# Nanobody design against a HIT domain-containing protein

The target was a HIT domain-containing protein from an Oceanospirillaceae bacterium, and the sequence used may be just one domain of it. The site combined a largely nonpolar helical patch with neighbouring loops carrying both acidic and basic side chains.

Target sequence: MLAQPTDFHLDPRLEADCEFVVDLPISRLLLMNNASVPWFILVPRVDEATEMTHLAMPIQHQLLAEVNQVSQLLEQLYQPQNLNIGALGNVVSQLHIHVIGRFHSDPAWPSPVWGNLPNKPYIASELPKMLDKIRQRLG

Starting nanobody, 115 residues: QVQLVESGGGLVQAGGSLRLSCAASGFTFSISFMAWYRQAPGKEREWVAAIIVEDGSTKYADSVKGRFTISRDNAKNTVYLQMNSLKPEDTAVYYCYVISYRSYWGQGTQVTVSA

Predicted starting complex, target first:
């Protein structure tokens, strides 16, 4: 190691659109600030990673374990009809994995959430308590 | 600042053993992902072994399974690679790697296995 490393650089769009939840062993866990559906994002803290195949195998395995951990949390807290899990790098190229709880009643059903949800941020005064609850369930 | 200091490399005869150490500082050791990689001359760097420090779970590359063991000592903030039944093809520079709040590489330690 030569110089003191810089902070992990989260894409500005993820920073702007999401709330920080917690750092898992390899992923930064975010909550998309849209209360229409429970929408988590995992961002591996690996420099310059844009695709799963750029990660060494043990990192890929750990990322999947963290995706499963978040999926189980989402199921326990929100009891969705099903999950949508995916990576879409067309706008934000930094590798990030979405884990989204879906309901027959949600505003986008049966379409993907992108472009199909109202702008519905969480109530700011309620957000810290909700984030603390999520963190405790993960810890 | 994050520091990863590898040690334990050297020259060893085929069939012998070495133990590499990676002493870590400047991050929360207990919640990190740590790994060993190696790079032989003219080849790409490849992962060898990995450990989730919190729970001690491990993974190994197929080429080293049954011969190499990764472990940690939380009191010393240190990860080890025990290398047994060494072969000439294990000759490489071995690098410590961590993912904590971001990823970091050590400077490496040379392992040379003679026939």
């Amino acid at each position: 190691m030569l110089a003191q490393p810089t902070d992990f650089h989260l894409d500005p769009r993820l920073e702007a659109d999401c709330e920080f939840v917690v750092d898992l062993p390899i992923s930064r866990l975010l909550l998309m600030n849209n209360a229409s559906v429970p929408w988590f994002i995992l961002v591996p803290r690996v420099d310059e990673a844009t695709e799963m195949t750029h990660l060494a195998m043990p990192i890929q395995h750990q990322l999947l374990a963290e995706v499963n951990q978040v999926s189980q949390l989402l199921e326990q807290l929100y009891q969705p009809q099903n999950l949508n899990i995916g990576a879409l790098g067309n706008v934000v190229s930094q590798l990030h994995i979405h884990v989204i709880g879906r309901f027959h009643s949600d505003p986008a059903w049966p379409s993907p959430v992108w472009g199909n949800l109202p702008n519905k941020p969480y109530i700011a005064s309620e957000l810290p308590k909700m984030l603390d609850k999520i963190r405790q369930r993960l810890g | 600042q994050v520091q990863l200091v590898e040690s334990g490399g050297g020259l060893v005869q085929a069939g012998g053993s070495l133990r590499l150490s990676c002493a870590a500082s400047g991050f929360t050791f207990s919640i990190s992902f740590m790994a060993w990689y190696r790079q032989a001359p003219g080849k790409e760097r490849e992962w060898v072994a990995a450990i989730i420090v919190e729970d001690g779970s491990t993974k190994y590359a197929d080429s080293v399974k049954g011969r190499f063991t990764i472990s940690r000592d939380n009191a010393k903030n240190t990860v080890y690679l025990q290398m047994n039944s060494l072969k000439p093809e294990d000759t490489a520079v071995y690098y410590c790697y961590v993912i904590s709040y971001r990823s970091y590489w050590g400077q490496g330690t040379q392992v040379t296995v003679s026939a």

All structures and changes in binding were computed, and none was measured. Residues are numbered sequentially along each chain, without an antibody numbering scheme.

In the starting model, binder F33, Y37, W47, A50, I52 and K59 gathered around target A56 to Q62 and the loop at P25 and I26. CDR3 reached from target I59 across to R45, D47 and the N-terminal segment. Each candidate was made from, and compared with, the best design so far, called the template.

Candidate 1 combined F33Y in CDR1 with S103K and Y104L in CDR3. F33 had rested on target I26, P58 and I59, S103 had grazed target R45 to D47, and Y104 had lain against target P5. The modelled interface deteriorated, and no reliable pose emerged. A hydroxyl in a nonpolar patch or a lysine near target R45 could have been responsible, but the edits could not be separated.

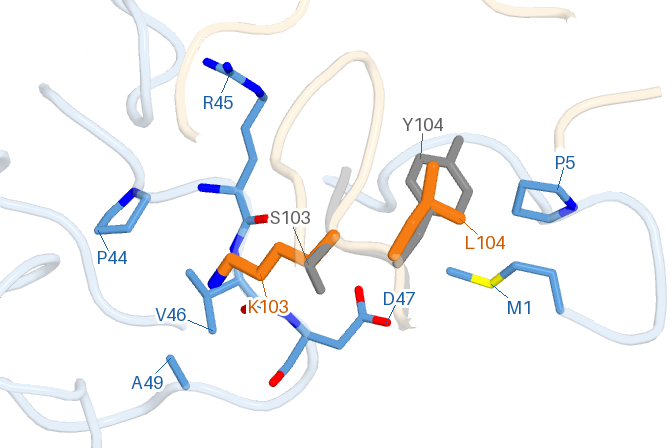
S103K and Y104L overlaid on the template's pose near target P5, R45, V46 and D47, with old side chains gray, new ones orange and target residues blue. Throughout, dashed lines are the polar contacts of just the one model drawn; the description keeps to bonds found in a majority of the models.

Candidate 2 made the edits F33Y, K59R and I99R. Besides the contacts of F33, these involved binder K59 against target P58 and H61, and binder I99 against target I26, R45 and I59. It was a poorer predicted binder and could not be placed with confidence. Arginine at 99 seemed a likely contributor, since it would bring positive charge among nonpolar groups and close to target R45.

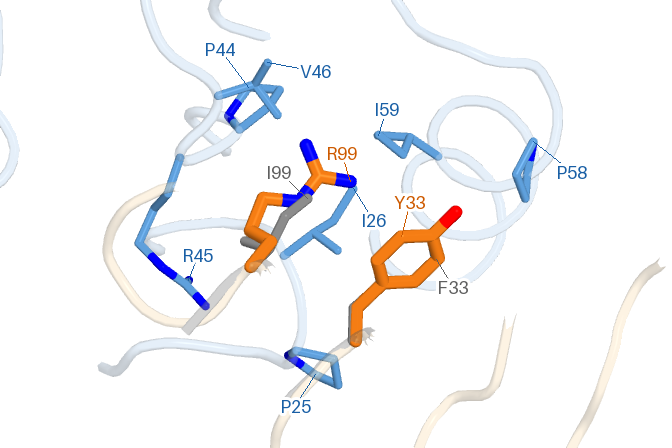
I99R and F33Y overlaid on the template's pose, with target I26, R45, P58 and I59.

Candidate 3 carried F29D alone, at a CDR1 position with no consistent target contact. The result was a large predicted gain, and it became the template. D29 stayed clear of the target too, but binder S32 now packed against target P25 and hydrogen-bonded to its backbone, while the backbone of binder Y101 bonded to target R45. Binder K59 lost target H61, and binder I99 lost target I59. The effect was presumably indirect, perhaps through a change in how CDR1 sat.

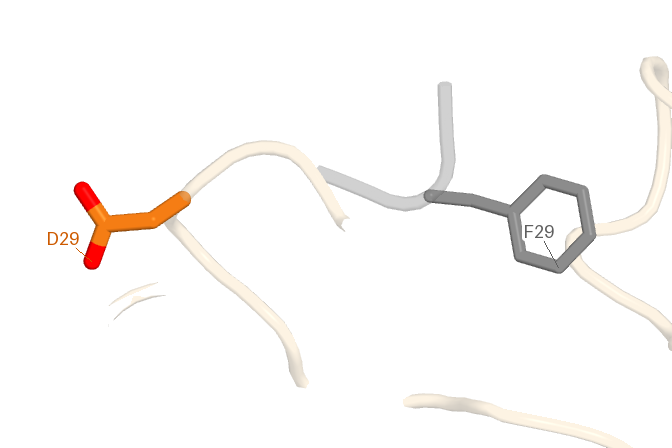
F29D with the earlier binder overlaid on the candidate's pose and no target residue close enough to draw.

Candidate 4 brought together E54V, Y97K and Y101V. E54 in CDR2 had only brushed target P25, while in CDR3, Y97 had packed against target I59 and Y101 had made the backbone bond to target R45. The modelled interaction got much weaker, leaving no dependable pose. Placing a charged lysine against an isoleucine was one plausible cause.

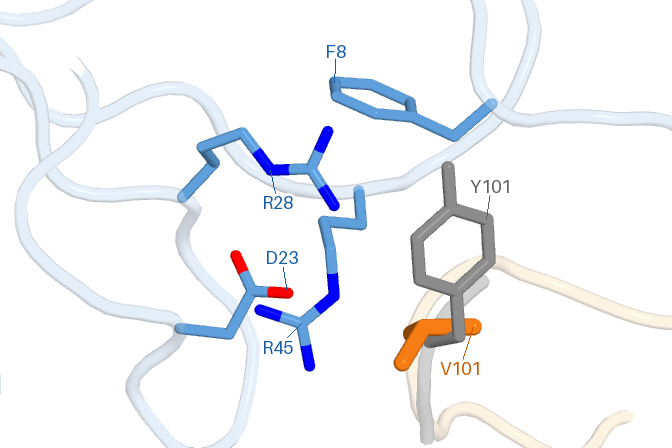
Y101V with target F8, D23, R28 and R45.

Candidate 5 paired Y97H with R102Q. Y97 had met target I59, and R102 had lain against target D7 and F8, forming salt bridges with D7 and D47. A large predicted loss followed, with the pose uncertain. Histidine may have been too polar a partner for target I59, though the salt bridges had been removed at the same time.

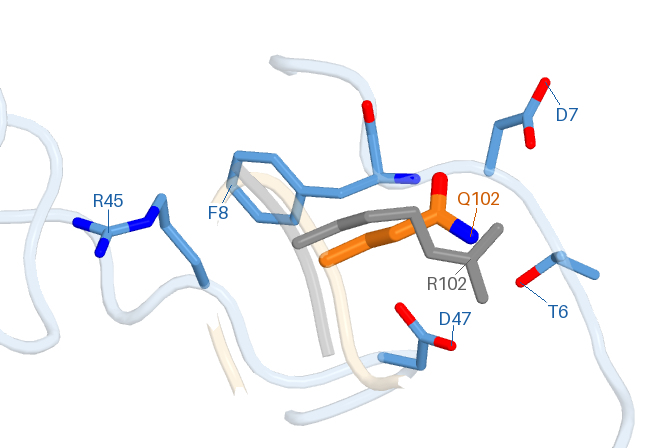
R102Q overlaid on the template's pose beside target D7, F8, R45 and D47.

Candidate 6 introduced Y101S and R102E, replacing the residue whose backbone bonded to target R45 and the arginine that bridged to target D7 and D47. Predicted binding was essentially unchanged, and the template stayed. The backbone of S101 bonded to target R28, E102 barely reached the target, and binder S103 lost its backbone bond to target R45. Binder V2, Q3 and L4 picked up contacts with target L2 and A3, which may have compensated. Tolerance of a charge reversal suggested that the salt bridges were dispensable.

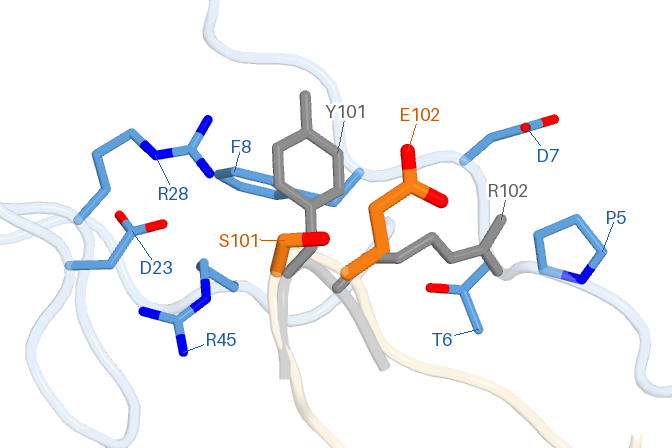
Y101S and R102E with target D7, F8, R28 and R45.

Candidate 7 combined I52L in CDR2 with S100G in CDR3. I52 had touched target Q62, and the backbone of S100 had hydrogen-bonded to target R45. The modelled interface improved, and both edits were carried forward. The new residues kept those contacts, binder K59 regained target H61, and binder I99 regained target I59, although the bond from binder Y101 to target R45 went. A more flexible CDR3 or a better-fitting leucine may have eased the packing, but neither edit was tested alone.

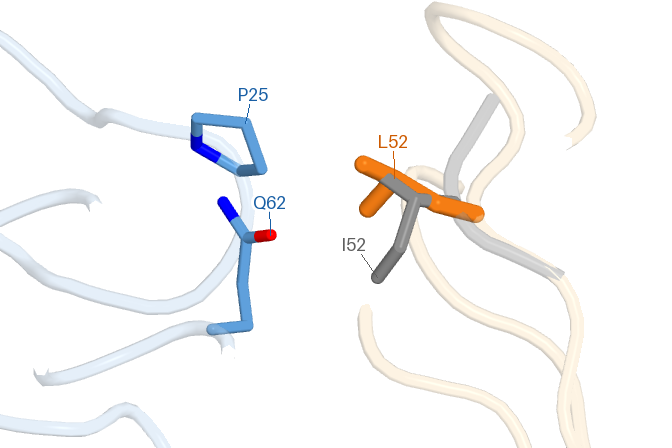
I52L beside target P25 and Q62.

Candidate 8 changed only CDR1, through S32N. The serine had packed against target P25 and hydrogen-bonded to its backbone. This was a much poorer predicted binder. N32 still touched P25 but made no hydrogen bond, and binder Y97 and I99 both came away from target I59. The longer amide probably could not fit where the short hydroxyl had reached the backbone.

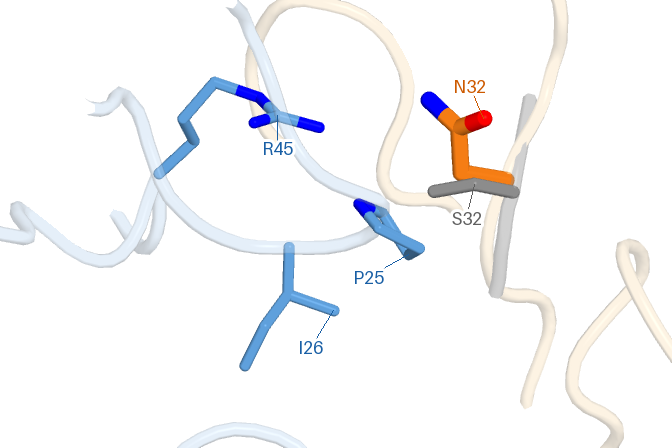
S32N with target P25, I26 and R45.

Candidate 9 joined F33Y to L52I. F33 had covered target I26, P58 and I59, and L52 had contacted target Q62. The modelled interface deteriorated sharply, and no convincing pose remained. Isoleucine at 52 had supported a pose in earlier templates, whereas every candidate with Y33 had lacked one. Suspicion therefore fell on the added hydroxyl, which would be costly to bury without a partner, although F33Y was never isolated.

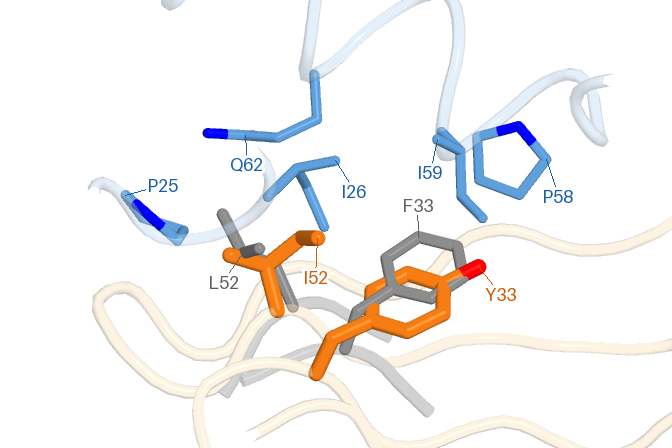
F33Y and L52I with target P25, I26, P58, I59 and Q62.

Candidate 10 contained K59Q, S103Y and Y104G. Binder K59 had packed against target P58 and H61, S103 had hydrogen-bonded to the backbone at target R45 and D47, and Y104 had bonded to target D7. The predicted loss was large, and the binder had no trustworthy placement. A tyrosine ring may have crowded the close backbone approach at 103, but the other edits could also have contributed.

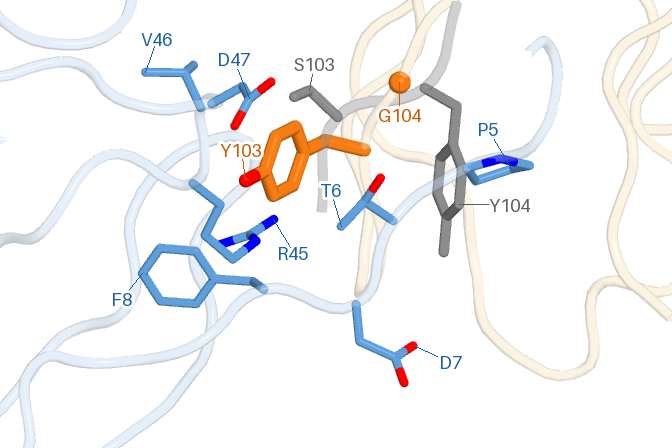
S103Y and Y104G with target D7, R45, V46 and D47.

Candidate 11 had the single edit I99T, at the CDR3 residue that spanned target I26, R45 and I59. The modelled interaction became far weaker, with no reliable pose. Threonine kept the branched shape but was smaller and more polar. Together with the earlier arginine variant, this suggested that the position needed nonpolar bulk.

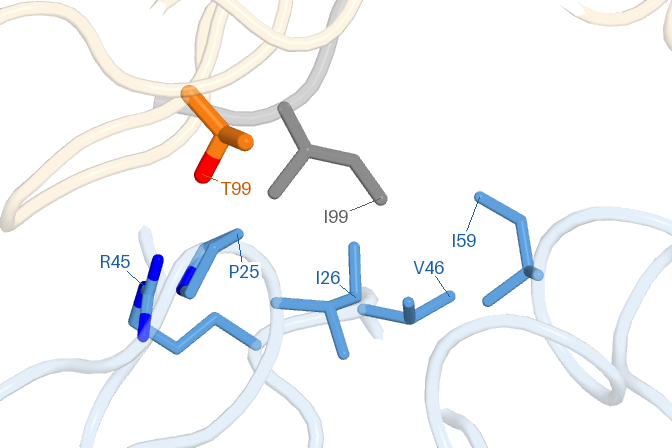
I99T among target I26, R45, V46 and I59.

Candidate 12 tested R102S alone. The arginine had packed against target D7 and F8 and formed a salt bridge with D47. Predicted binding held about level, and the template was retained. S102 made only glancing contact, while binder Y101 packed against and bonded to target R28. Binder S103 now reached the backbone of target R45 through its side chain instead of its backbone, and binder Y97 and I99 lost target I59. The loop appeared able to trade contacts, so neither the salt bridge nor those packing contacts alone seemed decisive.

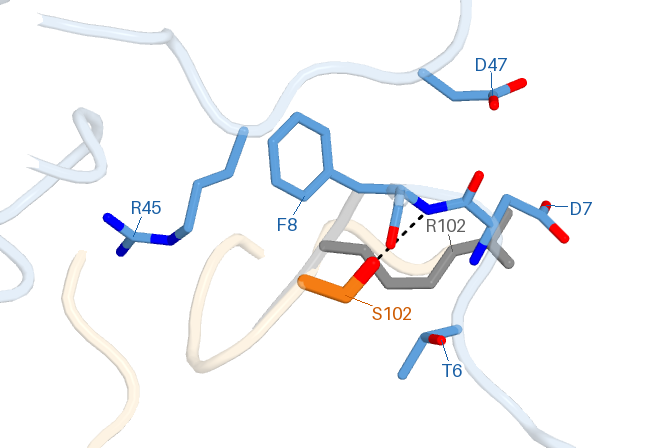
R102S with target D7, F8, R45 and D47.

Candidate 13 made the edit G100L, where the glycine backbone had bonded to target R45. The outcome was a predicted loss. That bond survived, but binder F33 lost target I26 and binder K59 lost target H61. Since serine and glycine had both been accommodated, the bulkier leucine may have shifted the loop without adding useful packing.

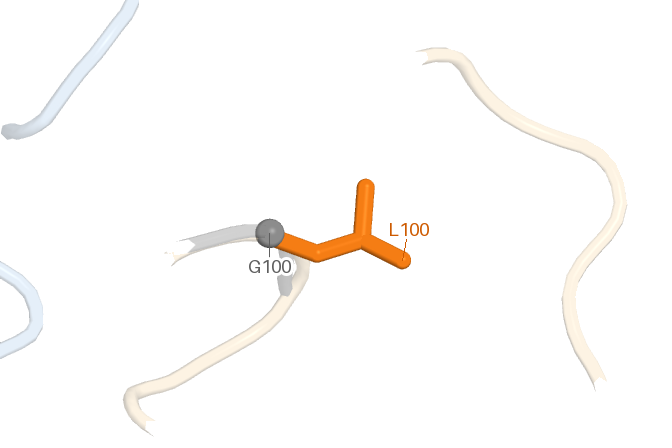
G100L, with no target residue near enough to be drawn.

Candidate 14 made three CDR3 edits: Y97F, Y101R and Y104D. Y97 had packed against target I59, Y101 had touched target Q4, and Y104 had hydrogen-bonded to target D7. It was a better predicted binder and became the template. F97 kept the I59 contact, R101 packed against target D7, and D104 had no lasting contact. A purely nonpolar ring beside isoleucine and a positive charge near aspartate were both reasonable explanations, though R101 showed no salt bridge and no edit could be credited individually.

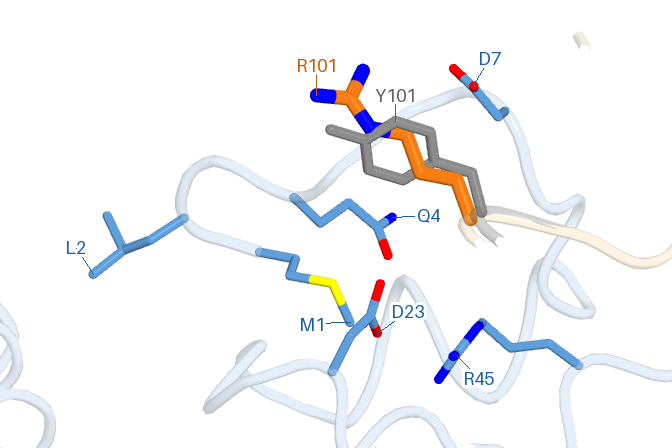
Y101R with target Q4, D7, D23 and R45.

Candidate 15 paired R102K with S103D. R102 had contacted target D7, F8 and D47, while S103 had bonded to the backbone at target R45 and D47. The modelled interaction weakened greatly, and the pose became uncertain. Because position 102 had tolerated serine and glutamate, S103D was the likelier cause. Aspartate would lose the hydroxyl donor and bring negative charge near target D47.

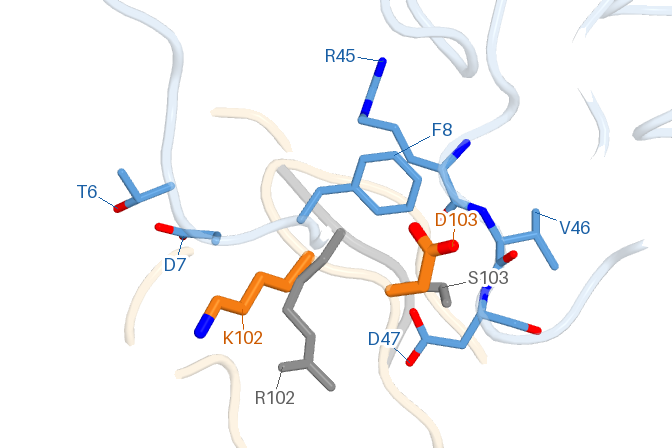
R102K and S103D overlaid on the template's pose near target D7, F8, R45 and D47.

The best design overall was candidate 14, carrying F29D, I52L, Y97F, S100G, Y101R and Y104D. It was a far better predicted binder than the starting nanobody, and its interface was modelled with confidence.

Final sequence: QVQLVESGGGLVQAGGSLRLSCAASGFTDSISFMAWYRQAPGKEREWVAAILVEDGSTKYADSVKGRFTISRDNAKNTVYLQMNSLKPEDTAVYYCFVIGRRSDWGQGTQVTVSA

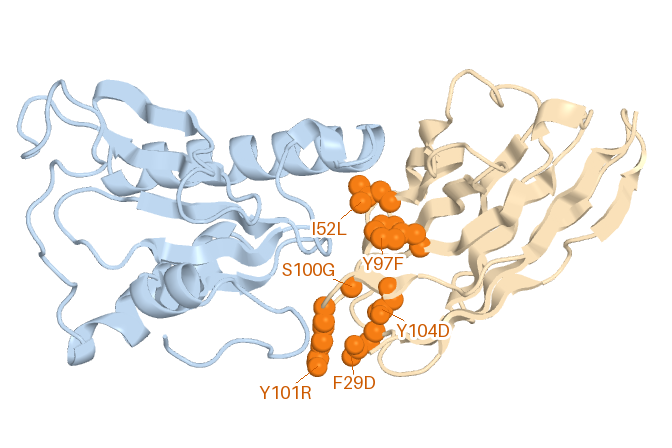
The whole final complex, with the target pale blue, the binder pale orange and side chains that differ from the start as orange spheres.

The predictions favored nonpolar cover for target I26, P58 and I59, supplied by binder F33, F97 and I99. Binder Y37, W47 and A50 packed around target A56 to P58 but were never varied, and binder L52 and K59 met target Q62 and H61. At the polar edges, the models preferred small binder residues: serine at 32 for the backbone of target P25, glycine or serine at 100 beside target R45, and serine at 103 for the backbone at target R45 and D47. Aspartate was favored over phenylalanine at binder 29 despite making no contact. Binder positions 101, 102 and 104 were more permissive, and the salt bridge to target D47 appeared optional.

The clearest edits to avoid, each a predicted loss on its own, were S32N, I99T and G100L. Tyrosine at binder 33, lysine or histidine at 97, and larger or charged residues at 103 were also disfavored, though only in combination with other edits.